Substitutions in a minibinder against 7,8-dihydroneopterin aldolase

The binder covered a patch of strands and adjoining loops on 7,8-dihydroneopterin aldolase from Blattabacterium, an enzyme of folate biosynthesis. This surface offered aromatic and aliphatic side chains, a glutamate, and stretches of backbone open to hydrogen bonding.

Target sequence: MGRILLENIKLFGFHGCLPEEKYIGSHYTINIEVELDFCKASVDDDLSKTINYVDLYYIVKEEMNINSKLIEHLAQRIIKRIKKYKKPLIKYTKVKICKENPPLQGNVDRVCVILDD

Starting design, a helical minibinder of 90 residues: GLVQQAKLFVGFSVDELLEIAKEKGVKGPEIVKDEIKELKEFLKDNVHKKKKLAKNLAEFIRDKLGKSPNWKTVRKVLIAIFKILRKRLQ

Folding the sequences together gives this model.
């Protein structure tokens, strides 16, 4: 059993409950972890027995372009698409989404949600 | 909407914008006085572009955030003031 990680995907997005967030936007940092058995792919150098991490990146990028009120909802959409991608090869998925410099009354560098399935 | 918020924002002096931001809990906005002036000039130059204003503002803020951490504070000032202006326009 192995893991593939996409670390610190940097994207700009317009998620949030405040109307101002829909046109001012924020930086987001996204981390993806998937678990799969890629033993055969790793031994045989066979892409068909593993996943293409470029596809995971484009799933994230596409979902980031669909605005959500809640970053929890965004995480849910990303996990659902990754679960369907090459089913049943992926055994476990973890998504961490951070909104940088959130518009809170307070000195908070980022707010993050973690969802796994 | 955004065009009206931008027009009203431009109508305030930099000192008035700083005072409003302080009242709304933005810490240390006087440090970014020059950046707030730059934001004002950007909005002044872009309010006539109506349909493109939102895109241009987002691109401007994104670019500035990549160049200086001071623009994190400016972004907070912008959001705080636009929130007030949105409520006054209702």
């Amino acid at each position: 059993m192995g893991r593939i990680l996409l670390e610190n995907i940097k994207l700009f997005g317009f998620h949030g409950c405040l109307p101002e967030e829909k046109y001012i936007g924020s930086h987001y940092t996204i981390n993806i972890e998937v678990e799969l058995d890629f033993c055969k792919a790793s031994v045989d150098d066979d892409l068909s027995k593993t996943i293409n991490y470029v596809d995971l990146y484009y799933i994230v990028k596409e979902e980031m372009n669909i605005n959500s009120k809640l970053i929890e909802h965004l995480a849910q959409r990303i996990i659902k698409r990754i679960k369907k991608y090459k089913k049943p090869l992926i055994k476990y998925t973890k998504v961490k989404i951070c909104k940088e410099n959130p518009p809170l009354q307070g000195n908070v560098d980022r707010v993050c949600v973690i969802l796994d399935d | 909407g955004l065009v009206q918020q931008a027009k009203l924002f431009v109508g305030f002096s930099v000192d008035e914008l700083l005072e409003i931001a302080k009242e709304k809990g933005v810490k240390g906005p006087e440090i970014v006085k020059d950046e707030i002036k730059e934001l004002k000039e950007f909005l002044k130059d872009n309010v006539h572009k109506k349909k493109k204003l939102a895109k241009n503002l987002a691109e401007f803020i994104r670019d500035k955030l990549g160049k200086s951490p001071n623009w994190k504070t400016v972004r907070k000032v912008l959001i705080a003031i636009f929130k007030i202006l949105r409520k006054r326009l209702q």

All structures and binding outcomes here were computed, and none was measured. The binder faced the target mainly with helices 4 and 5, with a smaller contribution from helix 1. In each round, a script made substitutions in the best design so far, called the reference. Target residues are marked as such, and all others belong to the binder.

Round 1. The R75→K form of the binder was predicted to grip the target more tightly. On helix 5, the arginine had rested against target I24 and hydrogen-bonded to target S26 and the backbone of target G25 and N101. Lysine kept all of this and added packing against target N101, perhaps because its smaller charged tip fitted more easily between the loops. This variant became the reference.

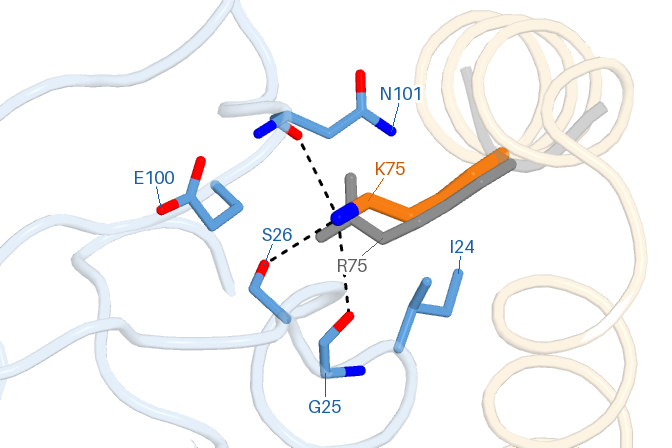
R75→K beside target I24, G25, S26 and N101, with the old side chain in gray, the new one in orange and target residues in blue. In every panel, a dashed line is a polar contact in that particular model; a bond that most other predictions lack is treated as absent in the text.

Round 2. In terms of predicted binding, I84→E left the binder on par with the reference. Neither residue made lasting contact with the target from this helix 5 position, which probably explains why exchanging a hydrophobic side chain for a charged one mattered so little. The substitution was not kept.

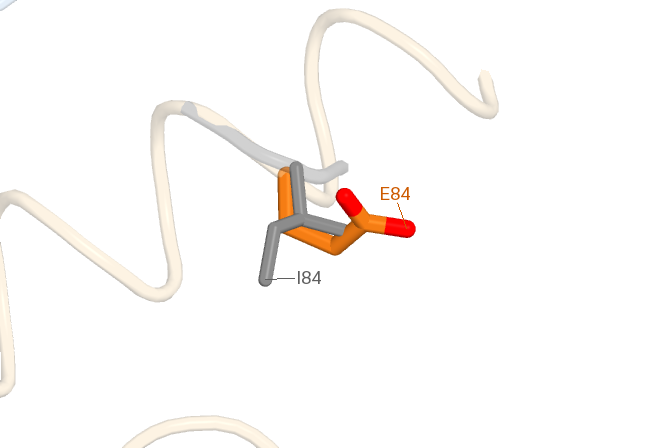
I84→E, with no target residue near enough to be drawn.

Round 3. A54→V/R86→L brought a large predicted loss in complex formation. A54 on helix 4 had touched target Y23, while R86 on helix 5 had lain against target P19 and formed a salt bridge with target E20. The variant could not be placed reliably on the target. Leucine cannot form that bridge, and valine needs more room than alanine, so either could have contributed. Both were dropped.

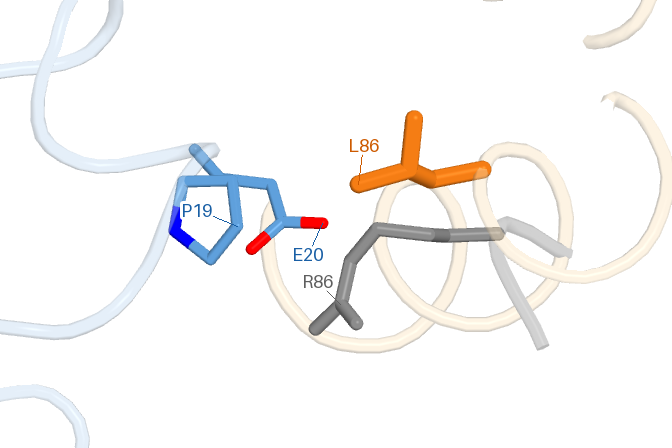
R86→L with target P19 and E20.

Round 4. It seemed from the models that A58→S/I79→V left affinity lower. Position 58 on helix 4 still met target F14, and position 79 on helix 5 still met target I24 and P103, so the contacts alone did not explain the decline. A polar hydroxyl beside a phenyl ring, or a shorter side chain on a hydrophobic patch, may have packed less well. The reference stood.

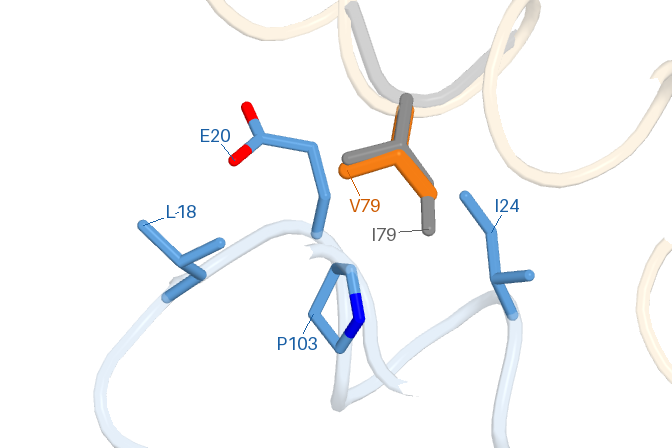
I79→V among target L18, E20, I24 and P103.

Round 5. The computed effect of L65→K/V77→I on binding was strongly negative. L65 on helix 4 had leaned on target H27, whereas V77 on helix 5 had no consistent target partner. No dependable complex emerged for the variant. A charge in place of a packing leucine was a plausible cause, although the larger residue at 77 could also have disturbed the binder's own fold. Neither was retained.

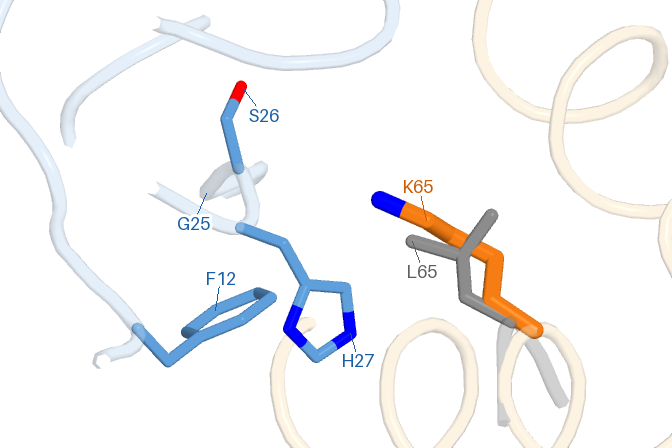
L65→K laid onto the reference pose, near target F12, G25, S26 and H27.

Round 6. The K75→P/K83→M form was predicted to hold the target far less tightly. K75 had supplied hydrogen bonds to target G25, S26 and N101, while K83, further along helix 5, had only grazed target E20. The variant's position on the target was uncertain. Proline has no side-chain donor for those bonds and tends to distort helices, making it the likelier culprit. The pair was discarded.

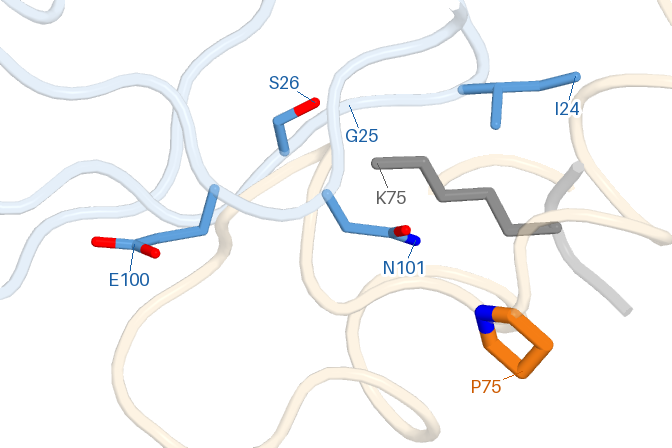
K75→P laid onto the reference pose, near target I24, G25, S26 and N101.

Round 7. For modelled binding, K83→M alone made the binder about equal to the reference. Methionine settled against target L18 and E20, where lysine had only brushed the glutamate, but the extra packing brought no evident benefit and the substitution was not kept. Its neutrality here pointed to the proline as the source of the loss in round 6.

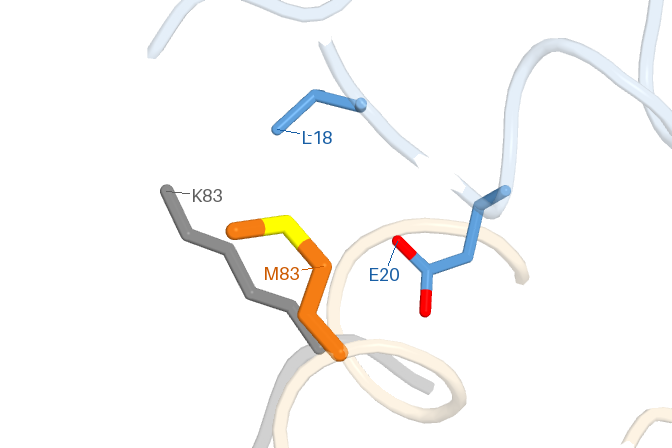
K83→M with target L18 and E20.

Round 8. The predicted consequence of A54→M/A58→Y for complex formation was a large loss. These helix 4 alanines had sat against target Y23 and F14, respectively, and enlarging both left no credible binding arrangement. The aromatic surface may have lacked room for so much added bulk, although the pairing could not show whether one substitution or both were responsible. The reference was unchanged.

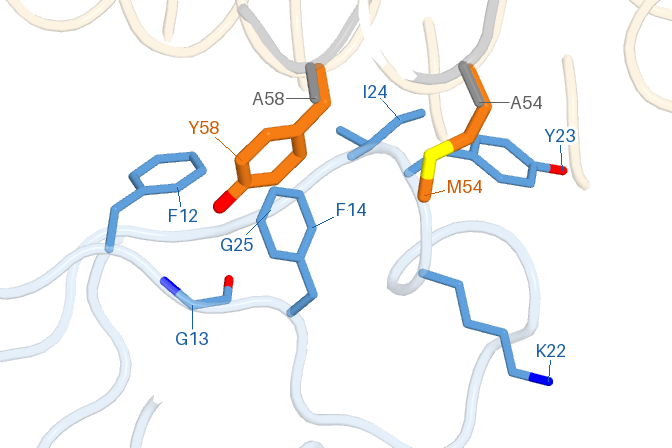
A54→M/A58→Y laid onto the reference pose, near target F12, F14, K22, Y23 and I24.

Round 9. A54→V/R62→K appeared to leave predicted affinity lower. Valine only skimmed target Y23, against which alanine had packed, while lysine at 62 on helix 4 preserved the arginine's contact with target F12. Their effects could not be separated, and neither was kept. Since a complex was still modelled with V54, that residue alone probably did not account for the larger loss in round 3.

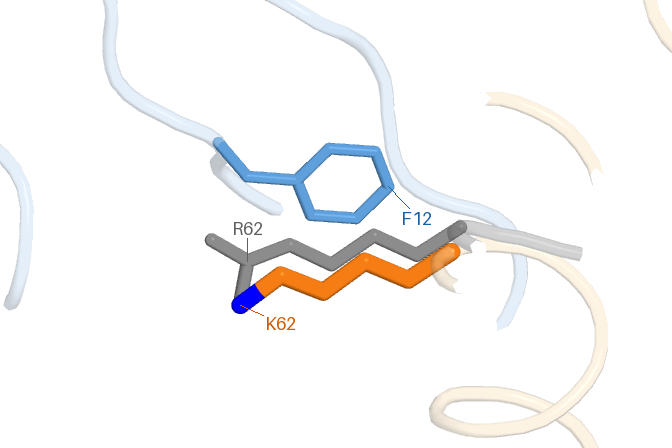
R62→K beside target F12.

Round 10. The effect of K72→I/R86→L on modelled binding was sharply negative. K72 on helix 5 had met target N101 through packing and a backbone hydrogen bond, and R86 had paired with target E20. As in round 3, a variant carrying L86 had no trustworthy placement. This suggested that the salt bridge mattered, though both rounds included another substitution. The pair was dropped.

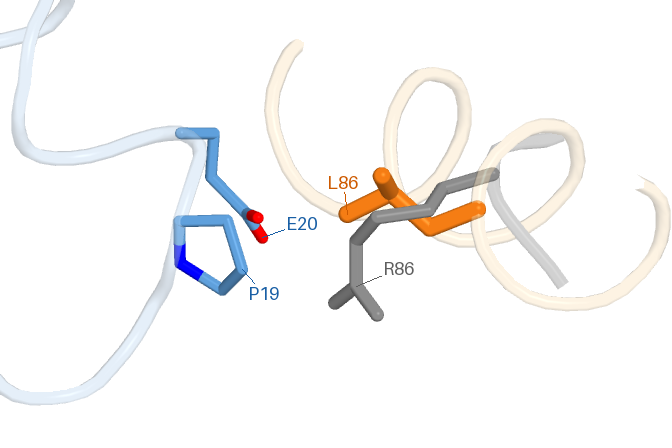
R86→L next to target P19 and E20.

Round 11. The R62→N form was predicted to grip the target much less tightly. Arginine had lain against the ring of target F12, and with asparagine the binder could no longer be positioned with confidence. Lysine had maintained that contact in round 9, so a long side chain seemed useful here, and asparagine was probably too short and polar to cover the ring. R62 stayed.

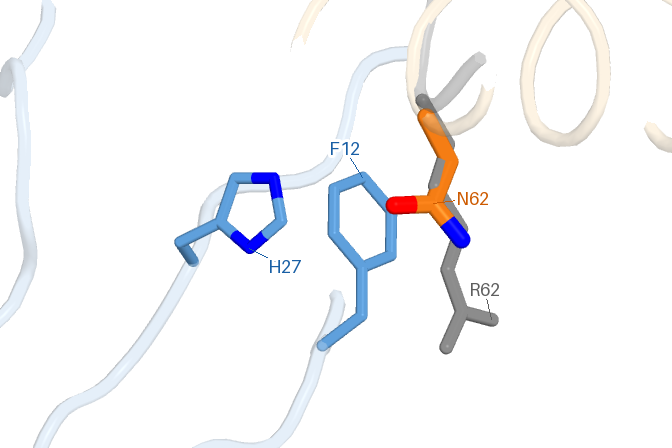
R62→N with target F12 and H27.

Round 12. In terms of predicted binding, A58→I/K75→Q made the binder superior to the reference. Isoleucine reached target Y23 as well as target F14. Glutamine gave up the lysine's packing but still hydrogen-bonded to target S26, target N101 and the backbone of target G25. Elsewhere, L57 gained contact with target Y23, and I61 with target F12 and I24, while Q5, L65 and K76 lost their respective contacts with target E20, H27 and G106. Helix 4 seemed to have settled more fully onto the aromatic patch. Both substitutions entered the new reference.

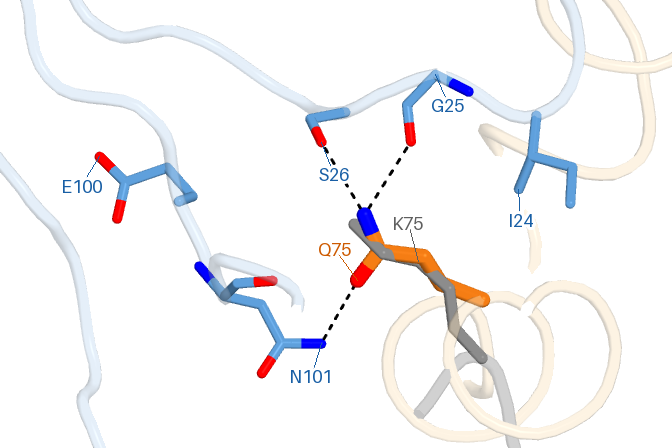
K75→Q among target I24, G25, S26, E100 and N101.

Round 13. The reversion I58→A produced a large computed loss in complex formation. Alanine touched only target F14, and the contacts recently gained by L57 and I61 disappeared. Q5 and L65 recovered their earlier partners and Q75 met target I24, without making up the difference. With glutamine at 75, isoleucine apparently supported the packing of a whole stretch of helix 4. I58 was retained.

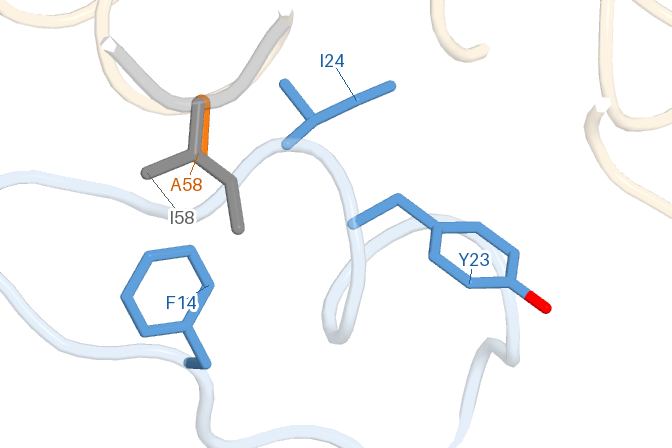
I58→A near target F14, Y23 and I24, with the earlier binder laid onto the new pose.

Round 14. The models suggested that Q75→H/K83→M left affinity far lower. Histidine kept the hydrogen bond to the backbone of target G25 but lost those to target S26 and N101. Methionine scarcely reached target E20, whereas K83 in this reference packed against target L18 and E20. L57, G66 and W71 also lost contacts, while Q5, L65 and K76 gained some. A rigid ring may have been unable to reproduce the glutamine's bonding geometry. Neither substitution was kept.

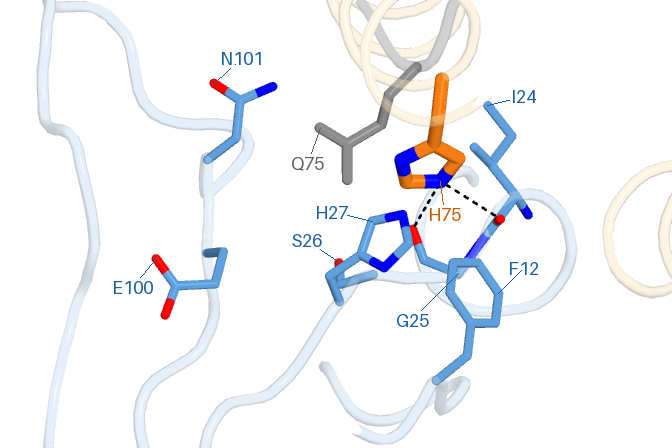
Q75→H with target I24, G25, S26, H27 and N101.

Round 15. The predicted effect of V3→I/I61→F on binding was strongly negative. V3 on helix 1 had no persistent target contact, but I61 on helix 4 had fitted against target F12 and I24. The variant yielded no reliable complex. A phenyl ring may have crowded that site, although a contribution from position 3 could not be excluded. The reference stood.

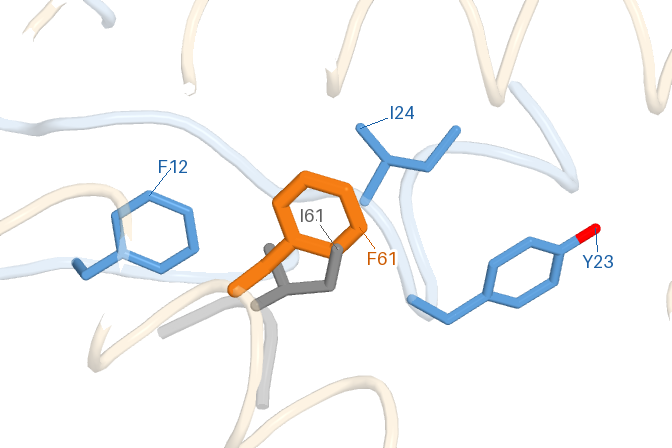
I61→F laid onto the reference pose, near target F12, Y23 and I24.

Round 16. The Q75→K form was modelled as holding the target far more loosely. The binder shifted, and lysine lay against target Y23 instead of bonding to target G25, S26 and N101. L57 and I61 lost their packing too. Lysine had served well in round 1, when position 58 was alanine, so the two positions appeared coupled: the fit associated with I58 may have suited only the shorter, neutral glutamine. Q75 stayed.

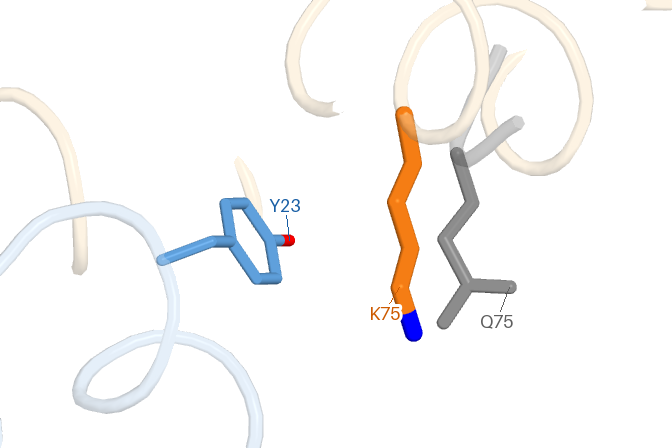
Q75→K beside target Y23, with the earlier binder laid onto the new pose.

Round 17. In expected binding, K83→M left the binder level with the current reference. Methionine retained contact with target E20 and gave up target L18 at no apparent cost, and it was not adopted. Having been neutral in two backgrounds, it implicated the histidine as the main cause of the loss in round 14.

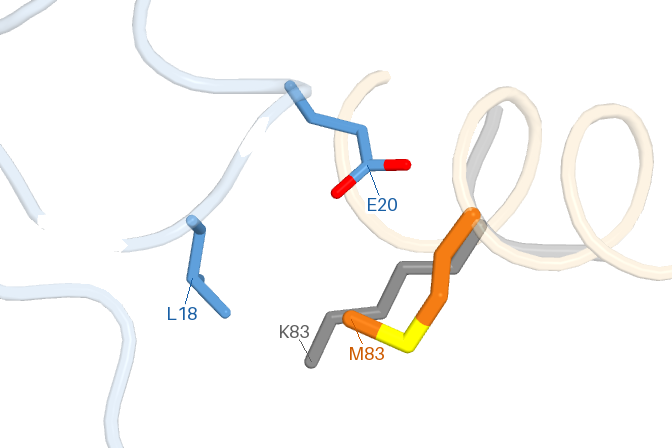
K83→M next to target L18 and E20.

Round 18. G66→S/W71→Y brought a predicted gain in complex formation. Serine on helix 4 preserved the backbone hydrogen bond to target H27 and added packing against target F12. On helix 5, tyrosine kept the tryptophan's contacts with target F12 and H27, exchanged target I24 for target G25, and hydrogen-bonded to that glycine's backbone. I61 lost contact with target I24. The new bond, fuller coverage of target F12, or both could explain the gain. The pair was carried into the reference.

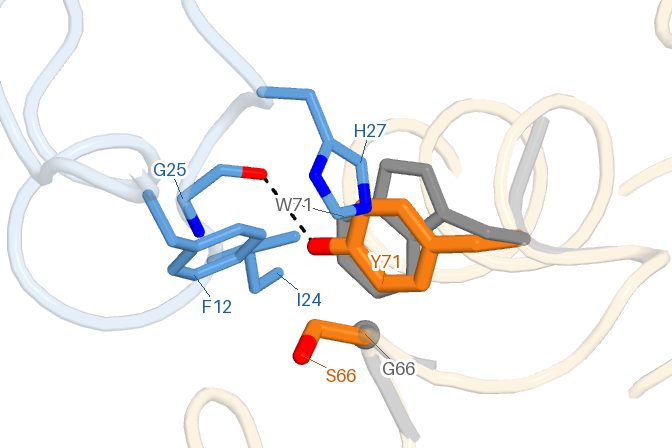
G66→S/W71→Y among target F12, I24, G25 and H27.

Round 19. A54→V/L78→G seemed to leave computed affinity lower. Position 54 now had no regular target contact with either side chain. L78 on helix 5 had packed against target I24, which glycine hardly reached. Q75 also lost its bond to the backbone of target G25, although I79 gained contact with target E20. Glycine removes hydrophobic surface and can loosen a helix, making it a plausible cause, but it was not tested alone. Both were dropped.

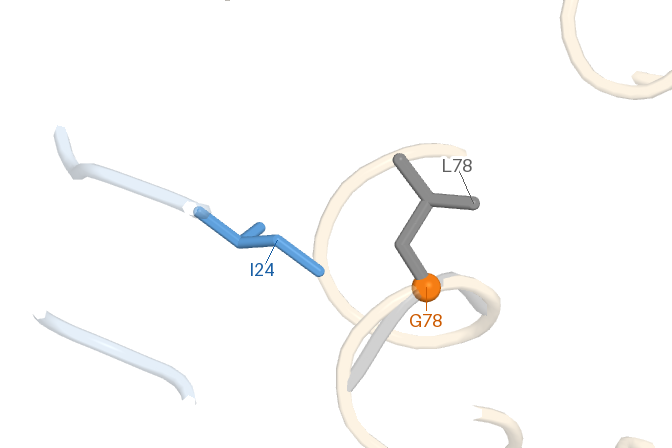
L78→G beside target I24.

The best design overall came from round 18. It differed from the start by A58→I/G66→S/W71→Y/R75→Q and was predicted to bind far better, with a confidently modelled interface.

Final sequence: GLVQQAKLFVGFSVDELLEIAKEKGVKGPEIVKDEIKELKEFLKDNVHKKKKLAKNLIEFIRDKLSKSPNYKTVQKVLIAIFKILRKRLQ

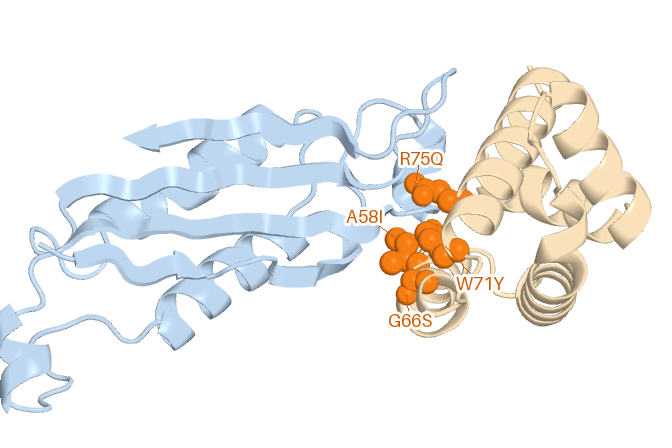
The whole final complex, with the target in pale blue, the binder in pale orange and side chains that differ from the start as orange spheres.

For this target, the predictions favored close hydrophobic coverage of target F12, F14, Y23 and I24. On helix 4, that meant isoleucine at 58, supported by L57 and I61, and a long side chain such as arginine at 62. On helix 5, L78, I79 and F82 gathered around target I24. Single substitutions supported the choices at 58 and 62, while the case for the others rested on contacts or paired changes.

The predictions also favored hydrogen bonds to target G25, S26, H27 and N101. Glutamine served best at 75 when paired with I58, and serine at 66 with tyrosine at 71 improved the design together. Arginine at 86 supplied a salt bridge to target E20 that appeared worth preserving, while position 83 tolerated methionine and position 84 glutamate.

The models argued against asparagine at 62, proline or histidine at 75, and reverting either half of the I58/Q75 pair. With less certainty about individual causes, they also disfavored large aromatic rings at 58 or 61, a charge at 65, smaller side chains at 78 or 79, and leucine at 86.